Interviewer: The target is a type II toxin-antitoxin system VapC family toxin from Deinococcus.

Target sequence: MSNLVIVDSDVWSEGFRKVQGEPTPHLLMLRQLVTEGRVQMLGCIRQEVLQGLKSAATFERIRDQLQAFPDVALTERDYERAAKFFNLCRSKGIQGSSTDFLICASSVSYGLPVLTKDKDFDLYAQHLPLQLVKV

Starting antibody Fv: VH: EVQLVQSGGDLVQPGGSLRLSCAVSGFTLSKYMITWVRQAPGRGLEWVSLIVIFDYTLYADSVKGRFTISRDNSKNTLYLQMNSLRVEDTAVYYCARNSGGLSRAGPFQYWGQGTLVTVSS VL: DIQMTQSPSALSASVGDRVTITCQASQDLSNFLNWYQQKPGKAPKLLIYDASNLQTGVPSRFSGGGSGTDFTFTISSLQPEDIATYYCHQIRNNKVTFGQGTKVELK

Structure prediction before any mutation:
Amino acid sequence: MSNLVIVDSDVWSEGFRKVQGEPTPHLLMLRQLVTEGRVQMLGCIRQEVLQGLKSAATFERIRDQLQAFPDVALTERDYERAAKFFNLCRSKGIQGSSTDFLICASSVSYGLPVLTKDKDFDLYAQHLPLQLVKV
Amino acid sequence: EVQLVQSGGDLVQPGGSLRLSCAVSGFTLSKYMITWVRQAPGRGLEWVSLIVIFDYTLYADSVKGRFTISRDNSKNTLYLQMNSLRVEDTAVYYCARNSGGLSRAGPFQYWGQGTLVTVSS
Amino acid sequence: DIQMTQSPSALSASVGDRVTITCQASQDLSNFLNWYQQKPGKAPKLLIYDASNLQTGVPSRFSGGGSGTDFTFTISSLQPEDIATYYCHQIRNNKVTFGQGTKVELK
Repeated sequence: MSNLVIVDSDVWSEGFRKVQGEPTPHLLMLRQLVTEGRVQMLGCIRQEVLQGLKSAATFERIRDQLQAFPDVALTERDYERAAKFFNLCRSKGIQGSSTDFLICASSVSYGLPVLTKDKDFDLYAQHLPLQLVKV
Repeated sequence: EVQLVQSGGDLVQPGGSLRLSCAVSGFTLSKYMITWVRQAPGRGLEWVSLIVIFDYTLYADSVKGRFTISRDNSKNTLYLQMNSLRVEDTAVYYCARNSGGLSRAGPFQYWGQGTLVTVSS
Repeated sequence: DIQMTQSPSALSASVGDRVTITCQASQDLSNFLNWYQQKPGKAPKLLIYDASNLQTGVPSRFSGGGSGTDFTFTISSLQPEDIATYYCHQIRNNKVTFGQGTKVELK
């Protein structure tokens, strides 16, 4: 049984920012997951973390740290599942990004919960067999 | 080839300070969990401190407030600054790196050779 | 804090014997338990990670098992070079703990 957790980009981005107060419960959980070796990275999350960085020096530094966490490969079926999840949520009036539904599809395909600060995932979980980490 | 080469062990009086160094090669220091583990003469292994991504640090309760782990990525060197040393801090100190198997923090696969710290009056 | 208790603290065995060491944790570790070998004057060597996975280059006579709070480490046929102290190890809930060690000696 897997004990891995998918960590959304908003939590990663908090971890890389300079401290501006108390860490959120999400960042505390990410730190614990890292020390326990329980983080599963996805290519789309890696992209979101890195594409938000404006300087080349910062990009390289954070890219190097994220290399500690290999992606799991997505299959054609995973992308198709993401599309089904997108359409299902849209039919319920719930909008989300393509990245959000790749995360949802990956979570379901691998049986891994998602740690995220994004409340939209609470909405997705109402209609998808998505597991969310409670912080 | 992954190597961790330690230095800085010495004889120090109680209340003194000492800085241990662990020079690494064969990997990028910032990508890994790096730890200090100590072993008092004739005793078992005792974890001291670790540093991971985000420069997040953890300490054993016995050293919290007295020891500081840090790293200088430009010099590929991990440090342990030890202040307010006590006789019970006498040990061989090892630095170690996790395996880098990415979801396997904690299995310390690569170890330095150890360096002796003696605290006595 | 997580307490780690190894049993026995020491044992003597003959070459060829099956050796079993246990490690009991005060709380659920799932499979997050590792085993190390340490010979006198040397740094520890990782043998088993995540309860049952054999580290690359480690002889197949070494194995590990268990989950939750109860873990075992086995040498199926003791060799002279296996004389060492063995440690279980965990990292959970921002705590790192080693067991107290089990010294294995030749009879």

Designer: Every structure and binding outcome here is a prediction, with no measurement behind it.

Interviewer: Numbering runs sequentially along each chain, with H: and L: marking the antibody's heavy and light chains and no prefix for the target. What does the first trial, H:K31P+H:S103I+H:G106V, do?

Designer: H:K31, in CDR-H1, lies against D64 and hydrogen-bonds to Q67. In CDR-H3, H:S103 hydrogen-bonds to the V39 backbone, while H:G106 has no lasting contact. Predicted affinity is higher, so this becomes the reference, the best design so far. The proline rests on Q65 and A68, the isoleucine grazes L4 and Q40, and the valine has no steady partner. Proline may stiffen its loop, but no single swap can take the credit.

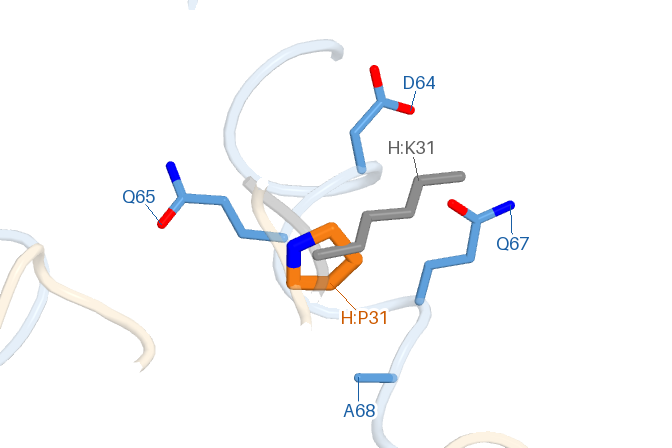
H:K31P beside D64, Q65, Q67 and A68, with the old side chain gray, the new one orange and target residues blue. These views use one predicted model apiece and draw its polar contacts as dashes; the text counts only contacts that most of the models share.

Interviewer: L:R92, in CDR-L3, forms a salt bridge with E36. How does L:R92K fare?

Designer: Predicted affinity is about the same, and the reference stays. Lysine only brushes E36, suggesting the bridge contributes little.

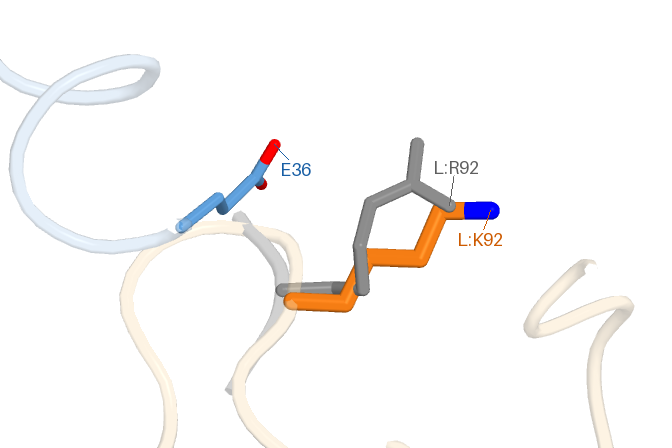
L:R92K beside E36.

Interviewer: And L:R92I, which takes the charge away from that E36 contact?

Designer: Again the prediction hardly moves, so arginine stays. Isoleucine leans on E36, and the positive charge seems dispensable.

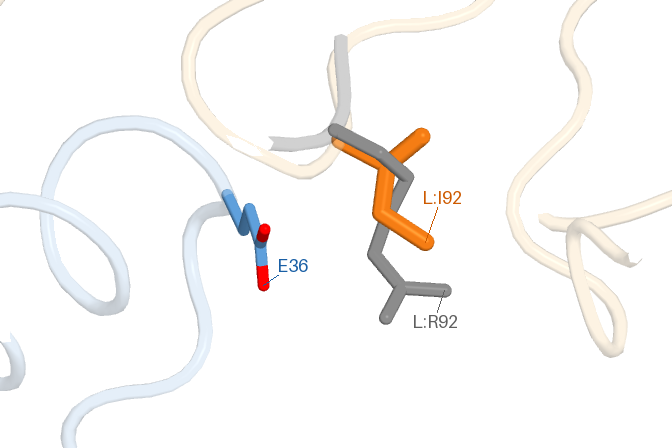
L:R92I beside E36.

Interviewer: What about H:Y32F+H:F54V+H:R104K?

Designer: H:Y32 touches A68, and H:R104 skims E36 and G37. H:F54, in CDR-H2, sits against the helical residues W12, G15, F16, L27 and L30. The combination is expected to hurt badly. H:F32 loses A68, and the lysine makes only glancing contacts. Valine gains a backbone hydrogen bond to Q65 but keeps just G15 and F16 of its old neighbors. It may be too short for this hydrophobic patch, though the other swaps could be responsible.

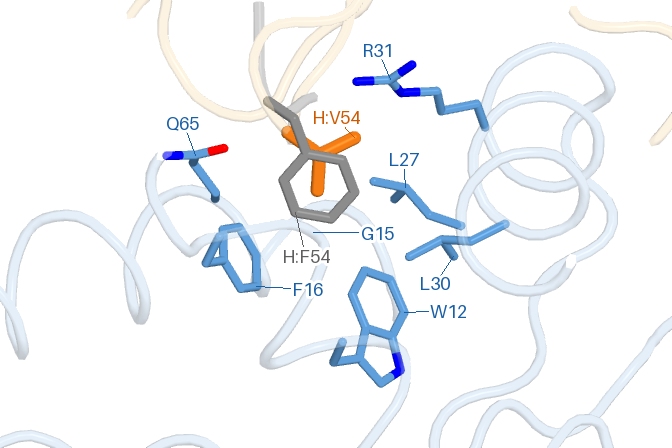
H:F54V among W12, G15, F16, L27, L30, R31 and Q65.

Interviewer: Starting from the same phenylalanine in that patch, what does H:F54L do alone?

Designer: It raises predicted affinity and is carried forward. Leucine contacts G15, F16 and L30, and its backbone hydrogen-bonds to Q65, while neighboring H:I53 trades F16 for W12. Leucine probably lets the loop settle better than the ring does, while reaching farther than valine.

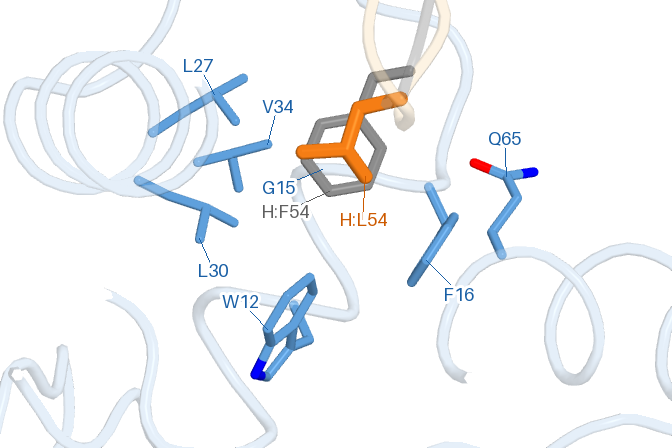
H:F54L among W12, G15, F16, L27, L30, V34 and Q65.

Interviewer: H:I53 now nestles among W12, V34, Q65 and F69. What happens with H:I53H?

Designer: Predicted affinity is much lower. Histidine holds V34 and F69 but loses W12 and Q65. A flat, polar ring seems a poor match for this largely oily pocket.

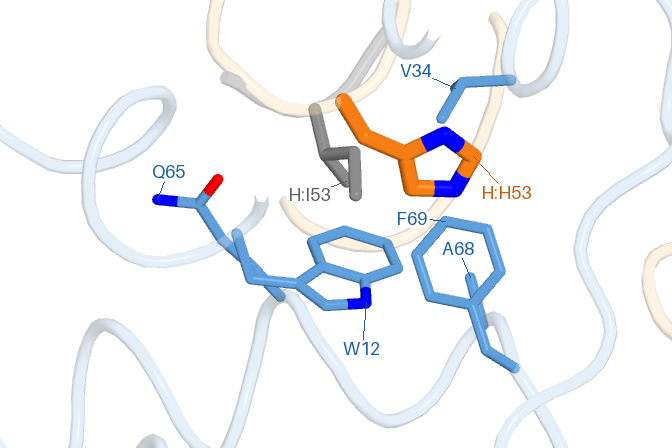
H:I53H with W12, V34, Q65, A68 and F69.

Interviewer: H:Y56, also in CDR-H2, lies against R31 and T35. How about H:Y56D?

Designer: It is expected to hurt severely, and the complex can no longer be placed reliably. An acid might pair with R31 in principle, but losing the ring's broad surface may matter more.

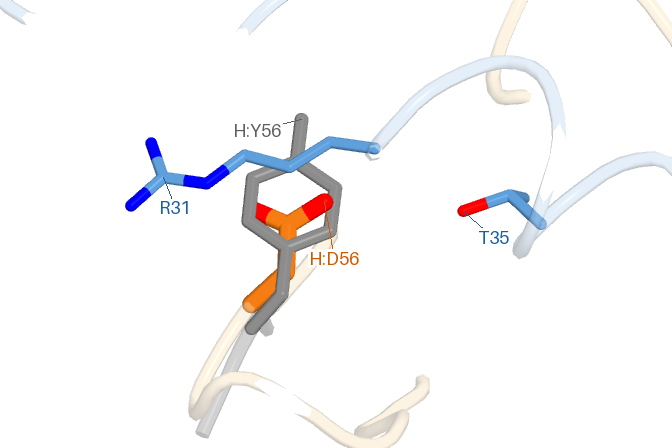
H:Y56D near R31 and T35.

Interviewer: Does H:Y56E, a longer acid replacing the same tyrosine by R31 and T35, behave differently?

Designer: Predicted affinity again falls steeply, with no trustworthy arrangement to inspect. Extra reach apparently does not make an acid a substitute for tyrosine.

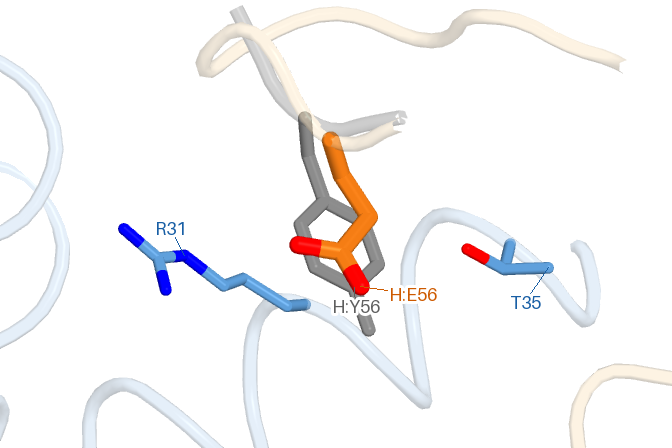
H:Y56E near R31 and T35.

Interviewer: Back at the isoleucine among W12, V34, Q65 and F69, what does H:I53L do?

Designer: Predicted affinity is lower. Leucine touches the same residues, so the contacts do not explain it. Isoleucine's branch close to the backbone may give a better fit.

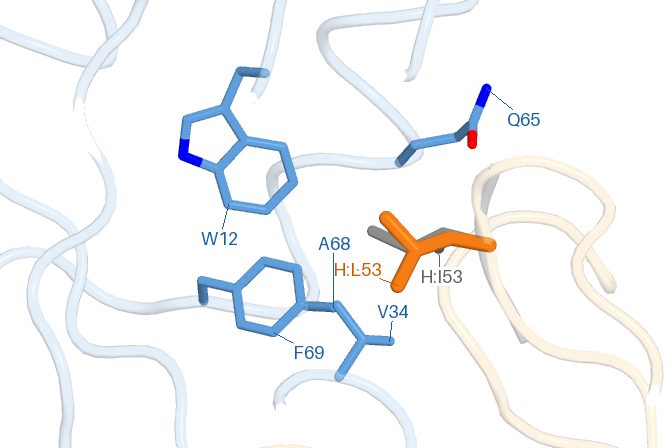
H:I53L with W12, V34, Q65, A68 and F69.

Interviewer: H:I103 only skims L4 and G37, in the target's loops. What comes of H:I103G?

Designer: That is expected to help, and it becomes the reference. Glycine has no steady contact, but H:L54 picks up W12. L:R92 loses both its E36 salt bridge and its closeness to the like-charged R38. Perhaps shedding a little-used side chain lets the antibody seat better.

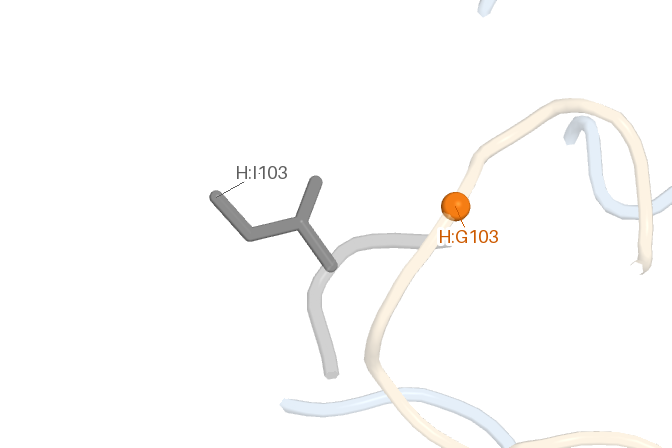
H:I103G, with the old binder laid onto the new pose and no target residue close enough to draw.

Interviewer: In this reference H:Y56 rests on R31. What about H:Y56F?

Designer: Predicted affinity drops sharply. The pose shifts, phenylalanine meets L27, L30 and R31, and H:L54 loses W12. With both acids also costly, the position seems to need ring and hydroxyl together, although no specific hydrogen bond accounts for that.

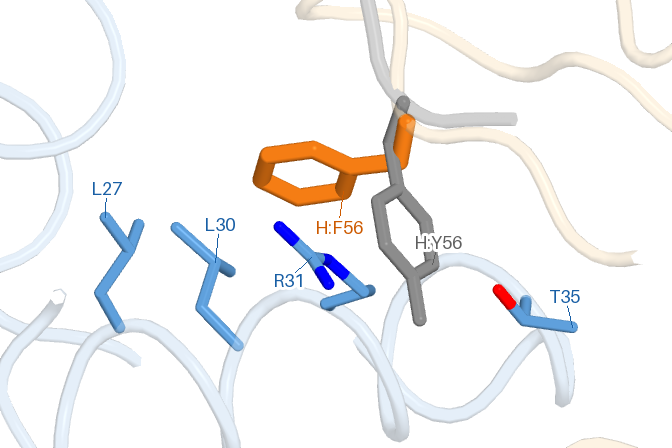
H:Y56F near L27, L30, R31 and T35.

Interviewer: How does H:P31S+H:I53T+L:F32W turn out?

Designer: Beforehand, H:P31 touches Q67 and A68, H:I53 contacts W12, V34, Q65, A68 and F69, and L:F32, in CDR-L1, meets N3. Together the swaps are expected to hurt greatly. Serine hydrogen-bonds to the D64 backbone and tryptophan adds R38, but threonine makes only faint contact with the pocket. That loosening is a plausible cause, though this trial cannot separate the swaps.

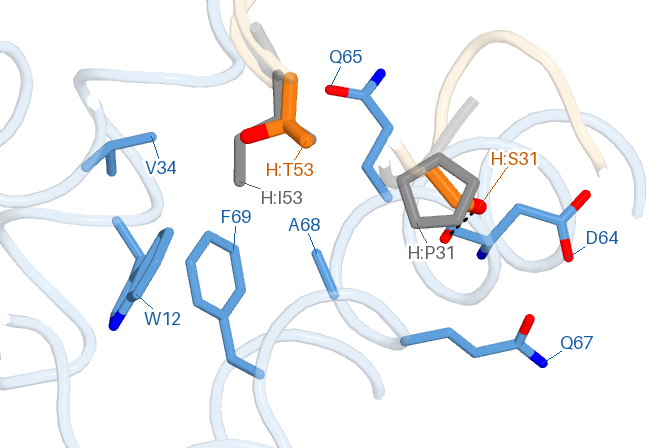
H:I53T and H:P31S with W12, V34, D64, Q65, Q67, A68 and F69.

Interviewer: And H:I53T by itself, in that same pocket?

Designer: Predicted affinity is far lower, so this swap alone is enough for a large loss. Threonine touches F16, Q65 and F69 but gives up W12, V34 and A68. It branches like isoleucine, yet is probably too small and polar.

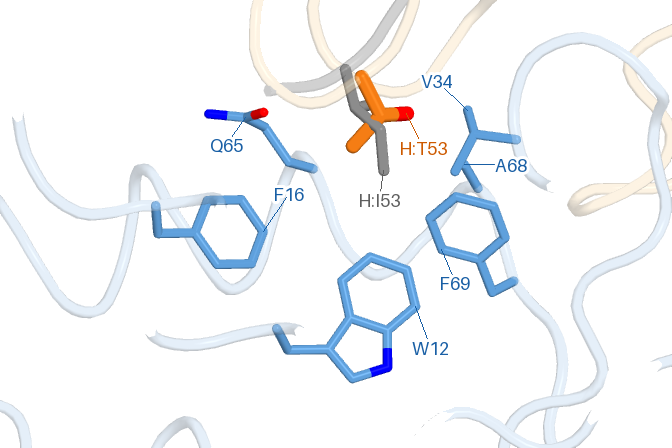
H:I53T with W12, F16, V34, Q65, A68 and F69.

Interviewer: What of H:V52Y+H:L54D+L:R92K?

Designer: H:V52 sits on V34, H:L54 covers W12, G15, F16 and L30 while bonding to Q65, and L:R92 touches E36. Predicted affinity plunges, and no dependable pose emerges. The lysine was neutral in an earlier reference, so suspicion falls on crowding by tyrosine, a charge in the hydrophobic patch, or both.

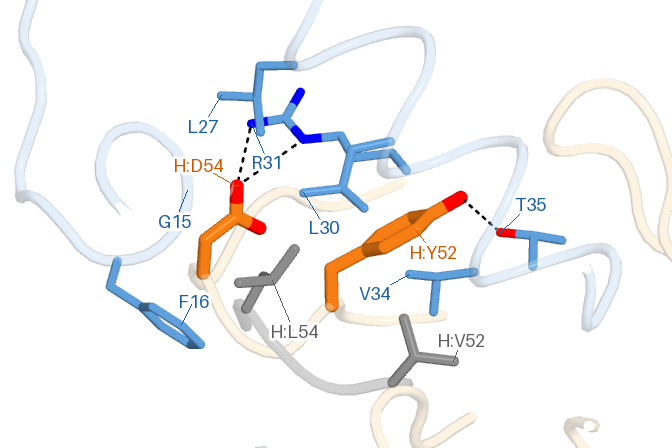
H:L54D and H:V52Y with G15, F16, L27, L30, R31, V34 and T35.

Interviewer: H:L58, in CDR-H2, presses against T35. What does H:L58F do?

Designer: It is expected to hurt a great deal, and the binding geometry becomes uncertain. Several antibody side chains already gather around T35, so there may be no room for a ring.

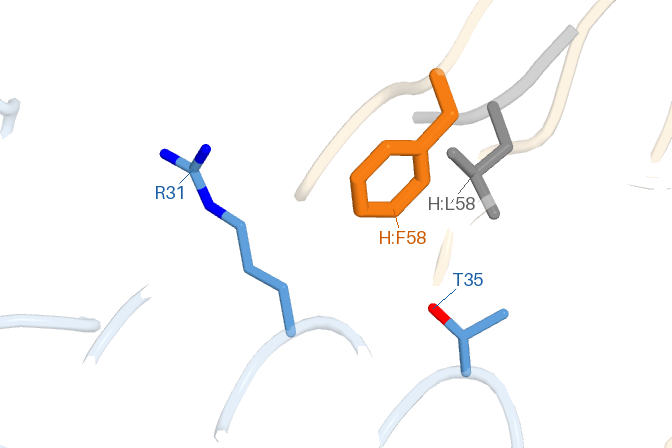
H:L58F near R31 and T35.

Interviewer: H:S30, in CDR-H1, lightly touches R61, D64 and Q65. How does H:S30R fare?

Designer: Predicted affinity is lower. Arginine lies against D64 and the pose shifts. Hydrogen bonds appear from H:R104 to the E36 backbone and from L:N31 to N3, but H:P31 loses Q67 and A68, and H:L54 loses W12. The gains apparently fail to repay the lost packing.

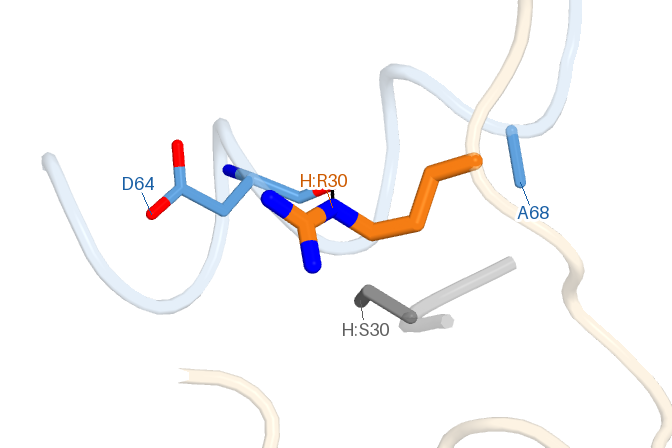
H:S30R near D64 and A68, with the old binder laid onto the new pose.

Interviewer: And H:P31N, where proline rests on Q67 and A68?

Designer: Predicted affinity is much lower, and the model finds no convincing placement. This suggests that proline's rigidity or compact surface matters here.

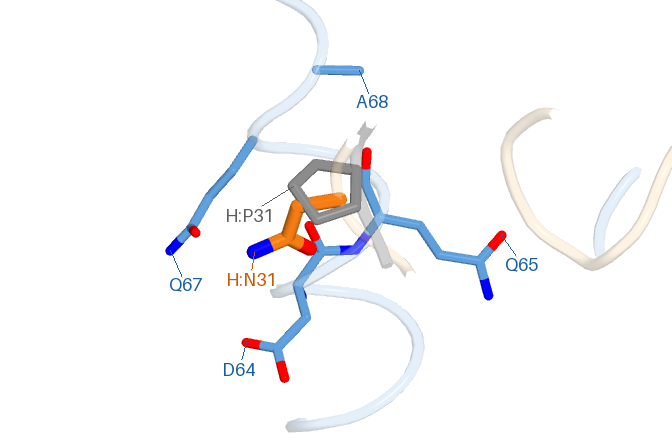
H:P31N near D64, Q65, Q67 and A68, with the variant laid onto the earlier design's pose.

Interviewer: Which design is best overall?

Designer: The reference established by H:I103G. Relative to the start it carries H:K31P+H:F54L+H:S103G+H:G106V, with far higher predicted affinity and a confidently modelled interface.

Final sequences: VH: EVQLVQSGGDLVQPGGSLRLSCAVSGFTLSPYMITWVRQAPGRGLEWVSLIVILDYTLYADSVKGRFTISRDNSKNTLYLQMNSLRVEDTAVYYCARNSGGLGRAVPFQYWGQGTLVTVSS VL: DIQMTQSPSALSASVGDRVTITCQASQDLSNFLNWYQQKPGKAPKLLIYDASNLQTGVPSRFSGGGSGTDFTFTISSLQPEDIATYYCHQIRNNKVTFGQGTKVELK

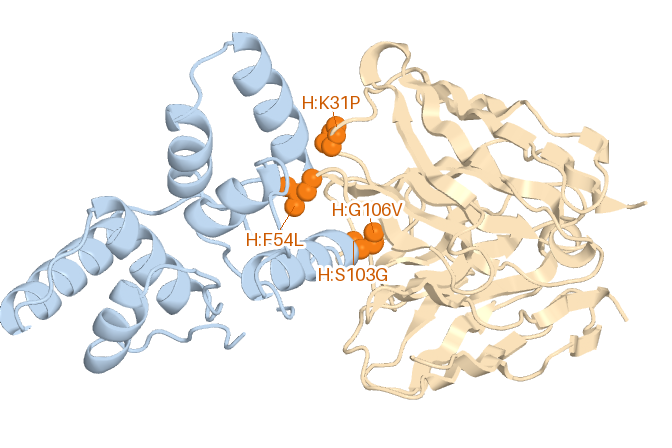
The final complex, with the target pale blue, the binder pale orange and side chains that differ from the start as orange spheres.

Interviewer: What does this target want from a binder?

Designer: The predictions favor closely fitted hydrophobic side chains against its helices. CDR-H2 is central, with isoleucine at H:53 among W12, V34 and F69, leucine at H:54 over G15, F16 and L30, and tyrosine at H:56 against R31. They also favor leucine over phenylalanine at H:58 beside T35, proline at H:31 against Q67 and A68, and glycine over isoleucine at H:103. H:V106 ends up touching E36, though its own contribution is untested, and L:92 tolerates arginine, lysine or isoleucine.

They disfavor polar residues at H:53, acids or a missing hydroxyl at H:56, and arginine at H:30. Even conservative swaps can cost predicted affinity in the core, and new polar contacts at the edge seem a poor trade for disturbing it.